# An antibody Fv against a bacterial cupin

A strand glutamate, flanked by aliphatic side chains and near a loop rich in valine and proline, distinguishes this site on a bacterial cupin. All structures and binding changes here come from computational assessment of predicted interfaces, not from measurement.

Target: MSGPLAAQEAKVTELLSKDLTNLPGKEGLMITVEYPPGSSDPIHRHKAHAFVYVLEGSVVMQVRGGKQVTLTPGQTFYEGPDDVHVVGRNASGTKPAKFVVFLVKDKGAPVVVPAQ

Starting Fv: VH: QVQLQQPGAELVKPGASVKLSCKASGYTSTFQAIHWVKQRPGRGLEWIGRISLHLGKTAYNEKFKSKATLQVDKPSSTAYMQLSSLTSEDSAVYYCARDNGFYVNAMDYWGQGTTLTVSS VL: QAVVTQESALTTSPGETVTLTCRSSTGAVTEDNYANWVQEKPDHLFTGLIGGTSYRIPGVPARFSGSLIGDKAALTITGGQTEDEAIYFCALFINGLWVFGGGTKLTVL

Computed backbone of the complex, before any changes:
Amino acid sequence: MSGPLAAQEAKVTELLSKDLTNLPGKEGLMITVEYPPGSSDPIHRHKAHAFVYVLEGSVVMQVRGGKQVTLTPGQTFYEGPDDVHVVGRNASGTKPAKFVVFLVKDKGAPVVVPAQ
Amino acid sequence: QVQLQQPGAELVKPGASVKLSCKASGYTSTFQAIHWVKQRPGRGLEWIGRISLHLGKTAYNEKFKSKATLQVDKPSSTAYMQLSSLTSEDSAVYYCARDNGFYVNAMDYWGQGTTLTVSS
Amino acid sequence: QAVVTQESALTTSPGETVTLTCRSSTGAVTEDNYANWVQEKPDHLFTGLIGGTSYRIPGVPARFSGSLIGDKAALTITGGQTEDEAIYFCALFINGLWVFGGGTKLTVL
């Protein structure tokens, strides 16, 4: 276990992956992400459309050039294929946060790529 | 640390099938995939495909779709590749390589390879 | 049928900087090809170095770096060492497939 996310590592679980036959070359991927208390992501991007729905706790999210938002359960966030995710962190130093992400992406492409 | 264990060698006859294994240990992540790679002398490396350890979802190089079948046994963290209808062209070293599946698709840890010899 | 091309061999000396390149027959290499660099040492010992063009895999010495230079992916070894003598493969993600280059034999004299 190491990499840009190792210090406050999110727990990622793959839930569902399907080829999208009416969108040639694309797949849908559904994952959950759990942020331990106080955790944050490095700056990253996806080559994907990513749809976030918060399940538990509270998260802070921002894409470059967009508004920083704090999200609670039931709230959503979107990142597009050209967006750079500049803030992704647990809003709490004491409670975990959890969200589901649905991604539409090229088949076999990585979920996350580091960015600067 | 992460290790990928492969048998060292397999000797099989033309026309048979073989099932090669890749046992992963030392995991700390919940989102992993195993790639399979063929190496022949003078031919470099060829990507065969990958399989998600958690869901068993596969992707194949079209060249190998009729030759290789990827499987996983999730409780044992073991990936398998079955090669069918073996010919001398299938004699090679076969590697498994991990990526963490979430992150950059870095083929970070490699097994030591299984040498497959197809000989009558 | 994409082809990935690397220098077949390069020679360097300890302390020198050397750059290995990786070219695609389908066009310029971009961040969307997620270039990987893998080191093969004697007796089939493979170790990942770089993924996603420039992400250095944890535990890999800092002298290894990945980048795009012009329309190619590049592996730069800054201040190469004798233990860096190896074969280096790149792999590019092209049209849903990983394609390996032919490998570069690096000699350190």
């Amino acid at each position: 276990m190491s990499g840009p996310l190792a210090a406050q590592e999110a727990k990622v679980t793959e839930l569902l992956s399907k080829d999208l036959t009416n969108l040639p070359g694309k797949e849908g991927l559904m994952i959950t992400v759990e942020y331990p208390p106080g955790s944050s992501d490095p700056i990253h991007r996806h080559k994907a459309h990513a749809f976030v729905y918060v399940l538990e706790g509270s998260v802070v999210m921002q894409v470059r050039g967009g508004k920083q938002v704090t999200l609670t359960p039931g709230q959503t966030f979107y990142e597009g294929p050209d967006d750079v995710h500049v803030v992704g962190r647990n809003a709490s130093g004491t409670k975990p946060a959890k969200f589901v992400v649905f991604l539409v992406k090229d088949k076999g492409a990585p979920v996350v790529v580091p960015a600067q | 640390q992460v290790q990928l264990q492969q048998p060292g060698a397999e000797l099989v006859k033309p026309g048979a099938s073989v099932k090669l294994s890749c046992k992963a240990s030392g995991y700390t992540s919940t989102f992993q995939a195993i790639h399979w790679v063929k190496q022949r002398p003078g031919r470099g490396l060829e990507w065969i495909g990958r399989i998600s350890l958690h869901l068993g979802k596969t992707a194949y190089n079209e060249k190998f779709k009729s030759k290789a079948t990827l499987q996983v046994d999730k409780p044992s963290s073991t990936a398998y590749m079955q090669l069918s209808s073996l010919t001398s062209e299938d004699s090679a070293v076969y590697y498994c390589a991990r990526d963490n599946g979430f992150y950059v698709n870095a083929m970070d840890y490699w097994g030591q390879g299984t040498t497959l010899t197809v000989s009558s | 049928q994409a082809v990935v091309t690397q220098e077949s061999a390069l020679t360097t000396s300890p302390g020198e900087t050397v750059t290995l390149t990786c070219r695609s027959s389908t066009g310029a290499v971009t961040e969307d090809n997620y270039a990987n660099w893998v080191q093969e040492k004697p007796d089939h010992l493979f170790t990942g170095l770089i993924g996603g063009t420039s992400y250095r895999i944890p535990g890999v010495p800092a002298r290894f770096s990945g980048s795009l230079i012009g329309d190619k992916a590049a592996l730069t070894i800054t201040g190469g060492q004798t233990e860096d003598e190896a074969i280096y493969f790149c792999a590019l993600f092209i049209n849903g497939l990983w394609v390996f280059g032919g490998g570069t034999k690096l000699t350190v004299l």

Numbering is sequential along each chain. Each variant derives from, and is compared with, the best design so far, called the parent.

## The heavy-chain loops and their light-chain neighbours

Variant 1 combines heavy-chain K57Q + light-chain Y34E. The lysine hydrogen-bonds to target S17 and forms salt bridges with D19 and E27; the tyrosine rests against target P110 and V113. In predicted binding, the pair makes the Fv far inferior to the parent. No reliable pose emerges, but losing both charge pairing and aromatic packing is a plausible cause.

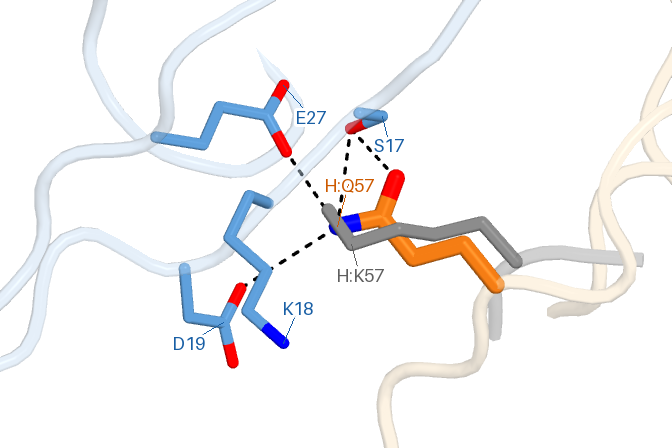
Heavy-chain K57Q, with the old side chain gray, the new one orange, and target S17, D19 and E27 blue. Dashes in these pictures mark polar contacts in a single prediction; the description keeps to bonds found in a majority of the models.

Variant 2, heavy-chain F31Q + K57M, replaces the same lysine and a ring contacting target V12, E14 and V111. It is predicted to bind far more loosely. Its placement is also uncertain, and the shared loss of lysine suggests that this charge matters.

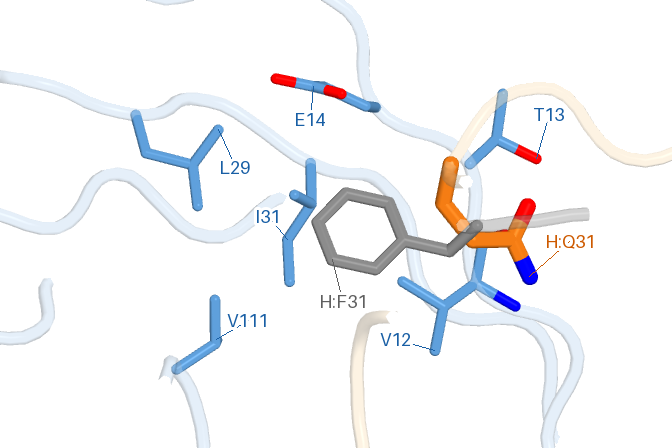
Heavy-chain F31Q with target V12, E14 and V111.

Variant 3 is heavy-chain T28L + F31Y + F102Y. T28 has no stable contact, F31 lies as above, and F102 meets target V12, I31 and V112. Modelled affinity stays about where it was. Both tyrosines preserve the packing, and Y102 adds target V111, so the hydroxyls appear to fit.

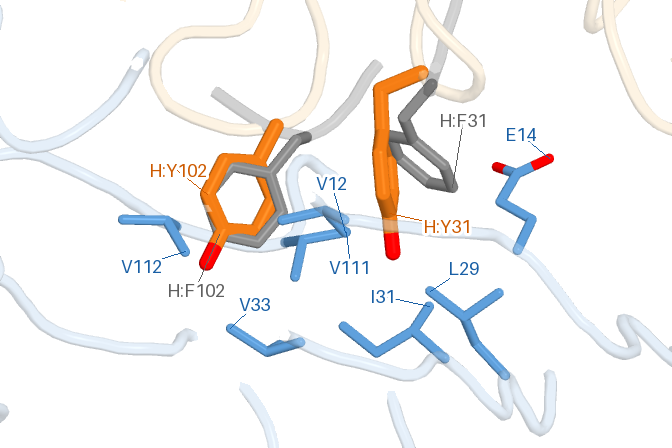
Heavy-chain F31Y + F102Y with target V12, I31, V111 and V112.

Variant 4, heavy-chain Y103L + light-chain Y34L + F93V, replaces rings touching target V112, P110/V113 and G108/A109, respectively. The predicted outcome is a loss of affinity. Without a dependable pose, reduced packing surface is only a tentative explanation.

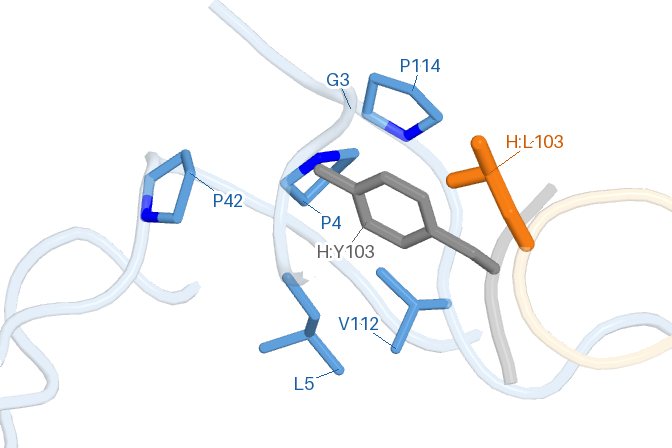
Heavy-chain Y103L with target L5, V112 and P114.

Variant 5 is heavy-chain S52R + light-chain Y55M + P58V. The serine hydrogen-bonds to target E14, the tyrosine contacts target P114, and the proline has no lasting partner. Computed binding is on par with the parent. Arginine forms salt bridges with target E14 and E27, perhaps offset by lost packing against target P114 and L16.

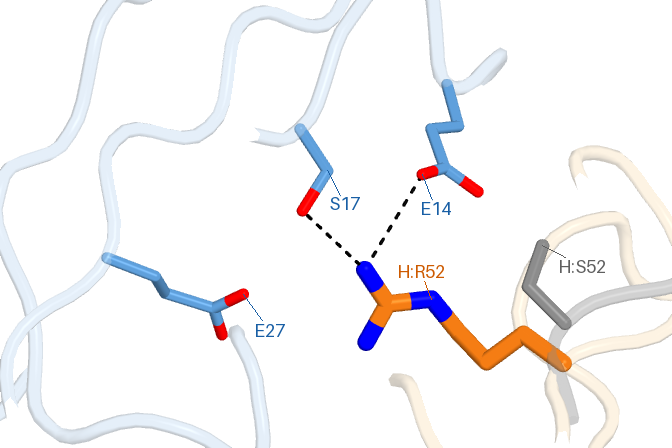
Heavy-chain S52R with target E14, S17 and E27.

Variant 6, heavy-chain F31V + light-chain Y34I, exchanges the rings over target V12/E14/V111 and P110/V113 for branched side chains. It is expected to bind more loosely. The pose shifts, valine makes no steady contact, and isoleucine keeps only target P110, suggesting poorer coverage of these surfaces.

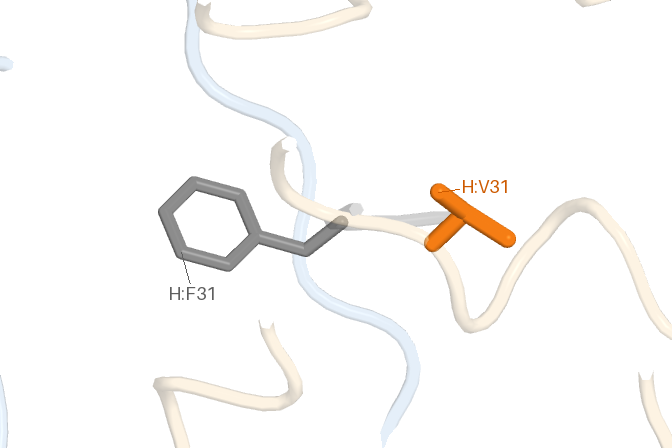
Heavy-chain F31V, with the parent laid onto the new pose and no target residue near enough to draw.

Variant 7 is heavy-chain L55G + F102W. The leucine lies along target E14, L15 and L16, and the phenylalanine against target V12, I31 and V112. Predicted affinity falls. Tryptophan retains the ring's contacts, whereas glycine loses the leucine's and heavy-chain S52 releases target E14, making L55G the likelier cause.

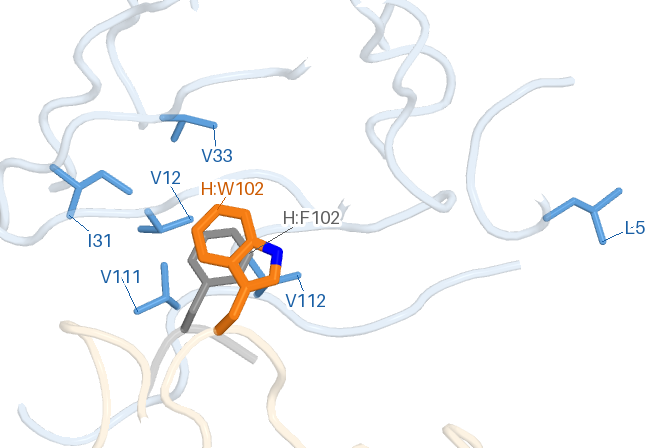
Heavy-chain F102W with target V12, I31, V111 and V112.

## The light-chain loops and the strand edge

Variant 8 is light-chain F93L + N95D. F93 sits against target G108 and A109, while N95 lacks a stable contact. In predicted binding, the pair makes the Fv far superior, and this becomes the parent. Leucine touches only target G108, and aspartate has no steady partner. Heavy-chain F102 gains a backbone hydrogen bond to target V111, although some light-chain contacts with target R45, K47 and V113 disappear. The smaller residue may let the backbones settle together, but the contacts do not clearly explain so large a gain.

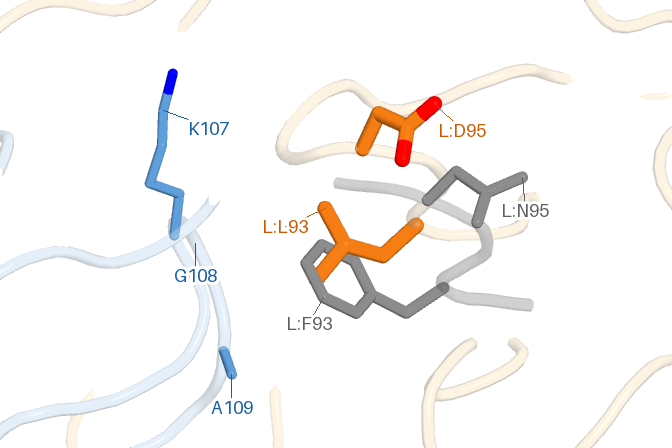
Light-chain F93L + N95D with target K107, G108 and A109.

Variant 9 is heavy-chain G101K + light-chain E31M + Y34M. The glycine grazes target P110 and V111, the glutamate grazes target K47, and the tyrosine now covers target A109 and P110. The prediction is a loss of affinity. Lysine pairs with target E14 and bonds through its backbone to V111, but light-chain M34 keeps only target P110 and M31 has no stable partner. Lost ring packing or the lysine's bulk may outweigh the new bonds.

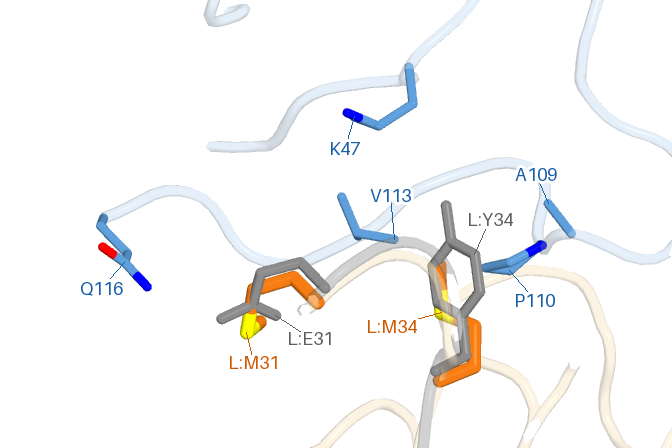
Light-chain E31M + Y34M with target K47, A109 and P110.

Variant 10, heavy-chain T30N + H54P, replaces residues hydrogen-bonded to the backbone of target V12 and E14, respectively. It is modelled to bind much like the parent. Asparagine only brushes the strand and proline leans on target E14, so both hydrogen bonds seem dispensable.

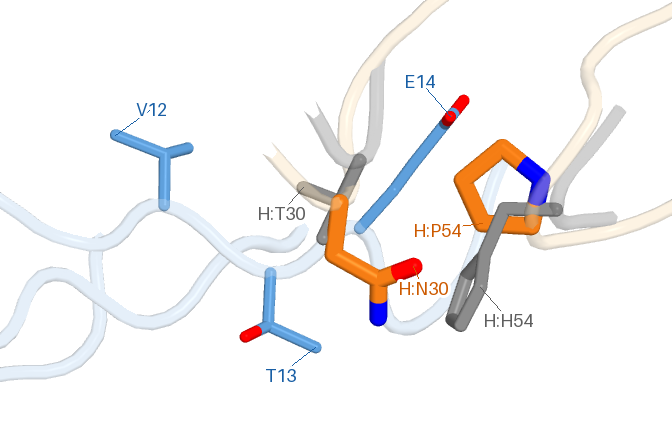
Heavy-chain T30N + H54P with target V12, T13 and E14.

Variant 11, heavy-chain H54N + light-chain L93F, changes the histidine on target E14 and the leucine on target G108. Computed affinity falls. Asparagine scarcely reaches E14, phenylalanine regains target A109, and the backbone bond between heavy-chain F102 and target V111 disappears. This supports a role for the leucine in variant 8, although H54N may also contribute here.

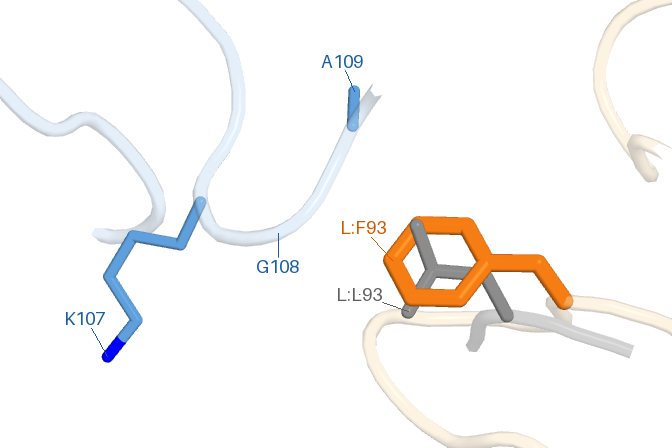
Light-chain L93F with target K107, G108 and A109.

Variant 12 is heavy-chain G101P + light-chain D32S + Y34W. The glycine skims target P110/V111, the aspartate pairs with target K47 near the like-charged D106, and the tyrosine covers target A109/P110. Expected binding is on par with the parent. Proline makes a backbone bond to target V111, and tryptophan extends onto target K47 and V113, possibly compensating for the lost salt bridge.

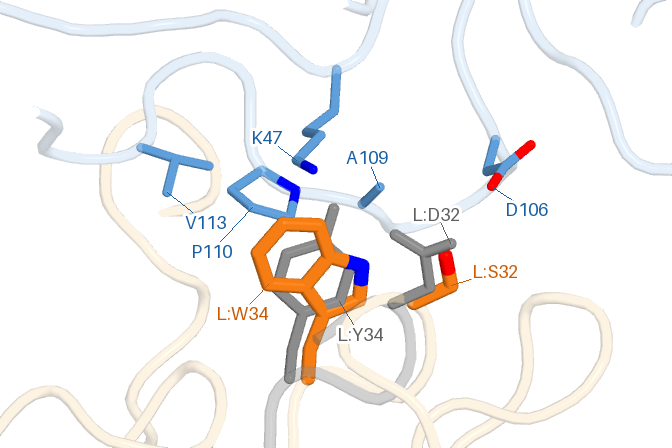
Light-chain D32S + Y34W with target K47, D106, P110 and V113.

Variant 13 is heavy-chain F31P + light-chain L93E + G96A. The phenylalanine spans target V12, E14, L29, I31 and V111, the leucine meets target G108, and the glycine grazes target K107. Essentially no change in affinity is predicted. Proline keeps only target V12 and E14, glutamate retains G108, and alanine contacts K107. New hydrogen bonds from heavy-chain S29 to target A10 and V12 may make up for the missing ring.

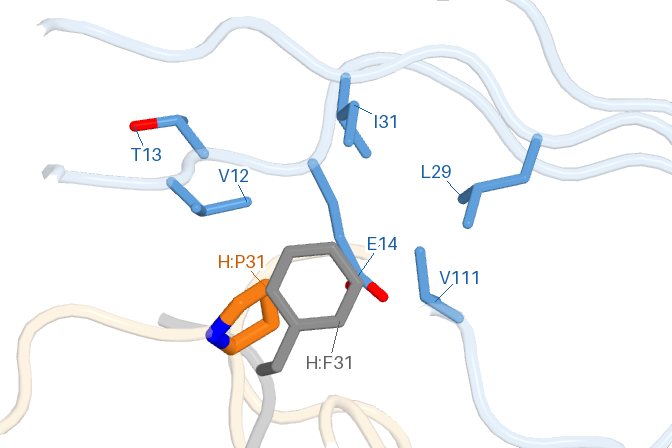
Heavy-chain F31P with target V12, E14, I31 and V111.

## Heavy-chain CDR3 and its surroundings

Variant 14 is heavy-chain L55Y + G101R + F102I. The leucine lines target E14 to L16, the glycine skims target P110/V111, and the phenylalanine contacts target V12, V111 and V112. It is predicted to bind far more loosely. Tyrosine adds target S17 and arginine pairs with target E14, but isoleucine loses the packing on V111 and V112 and a backbone bond. Heavy-chain Y103 also leaves target V112. An added salt bridge apparently cannot replace this hydrophobic fit.

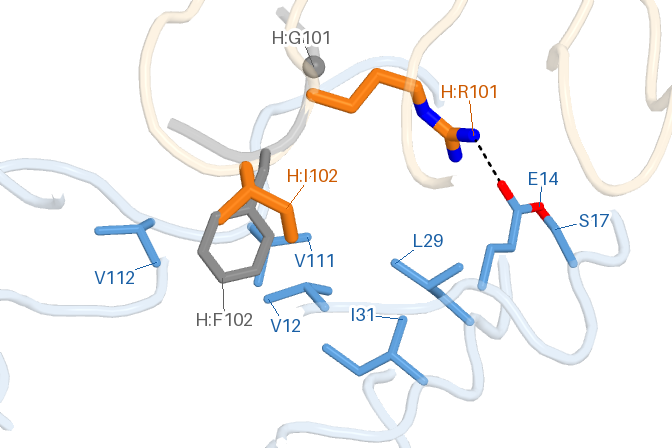
Heavy-chain G101R + F102I with target V12, E14, V111 and V112.

Variant 15 is heavy-chain T30M + R50D + Y103V. The threonine bonds to the target V12 backbone, the arginine grazes target G108, and the tyrosine rests on target V112. Modelled affinity falls sharply. Methionine meets target T13, valine meets target V112 and P114, aspartate has no steady contact, and heavy-chain S52 loses its bond to target E14. Charge reversal facing an acidic target patch could be responsible, as could the lost ring.

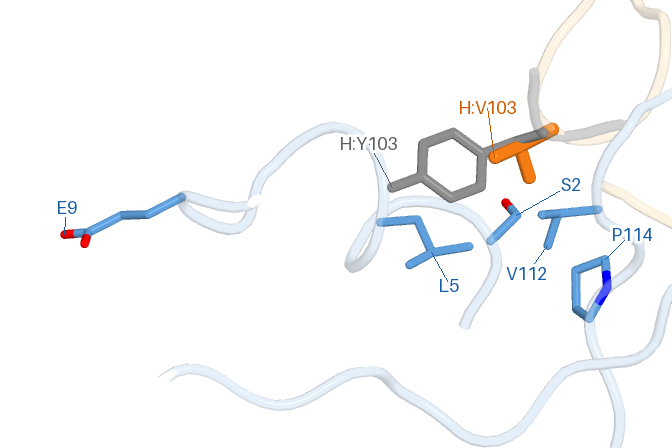
Heavy-chain Y103V with target L5, V112 and P114.

Variant 16, heavy-chain G101T + F102Y + Y103F, alters the glycine beside target P110/V111, the ring on target V12/V111/V112 and the ring on target V112. In predicted binding, the trio makes the Fv superior to the parent, and it is retained. Threonine forms a backbone bond to target V111, tyrosine preserves its predecessor's contacts, and phenylalanine adds target P114. Backbone pairing with both rings kept may explain the gain, but no substitution is isolated.

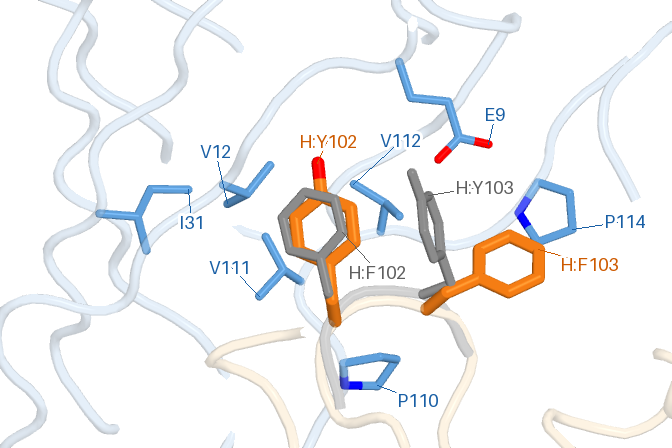
Heavy-chain F102Y + Y103F with target V12, V111, V112 and P114.

## The whole interface

The best design is variant 16, carrying light-chain F93L + N95D and heavy-chain G101T + F102Y + Y103F. Its interface is confidently modelled, and its predicted binding is far better than that of the starting Fv.

Final Fv: VH: QVQLQQPGAELVKPGASVKLSCKASGYTSTFQAIHWVKQRPGRGLEWIGRISLHLGKTAYNEKFKSKATLQVDKPSSTAYMQLSSLTSEDSAVYYCARDNTYFVNAMDYWGQGTTLTVSS VL: QAVVTQESALTTSPGETVTLTCRSSTGAVTEDNYANWVQEKPDHLFTGLIGGTSYRIPGVPARFSGSLIGDKAALTITGGQTEDEAIYFCALLIDGLWVFGGGTKLTVL

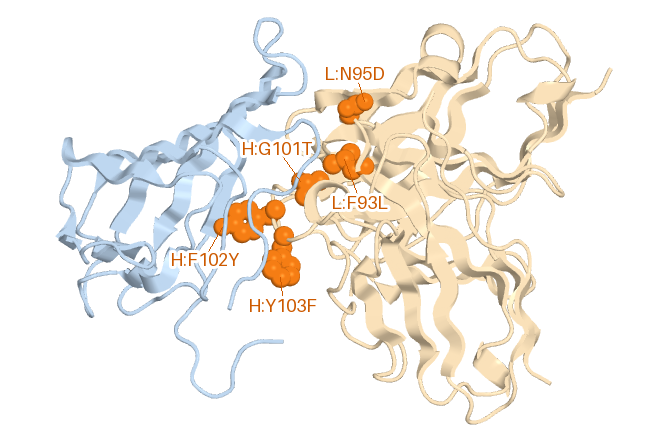
The final complex, with the target pale blue, the binder pale orange and the substituted side chains as orange spheres.

The predictions favor a heavy-chain CDR3 that pairs its backbone with target V111 and V112, with a compact residue such as threonine at 101 and aromatic rings at 102 and 103 against the target's valines and P114. Along the target strand, they favor hydrophobic packing from heavy-chain L55 and a positive charge at heavy-chain 57, facing target D19 and E27. On the light chain, they favor an aromatic residue at 34 over target P110, and leucine rather than phenylalanine at 93, accompanied by D95.

Heavy-chain 30, 31, 52 and 54 tolerate some substitutions, and extra salt bridges to target E14 bring no predicted gain in the combinations tried. Changes to avoid are removing the charge of heavy-chain K57, reversing that of R50, stripping the L55 side chain, placing long cations at heavy-chain 101, and losing the rings at heavy-chain 102 and 103 or light-chain 34. Because every variant combines substitutions, each of these preferences remains an inference.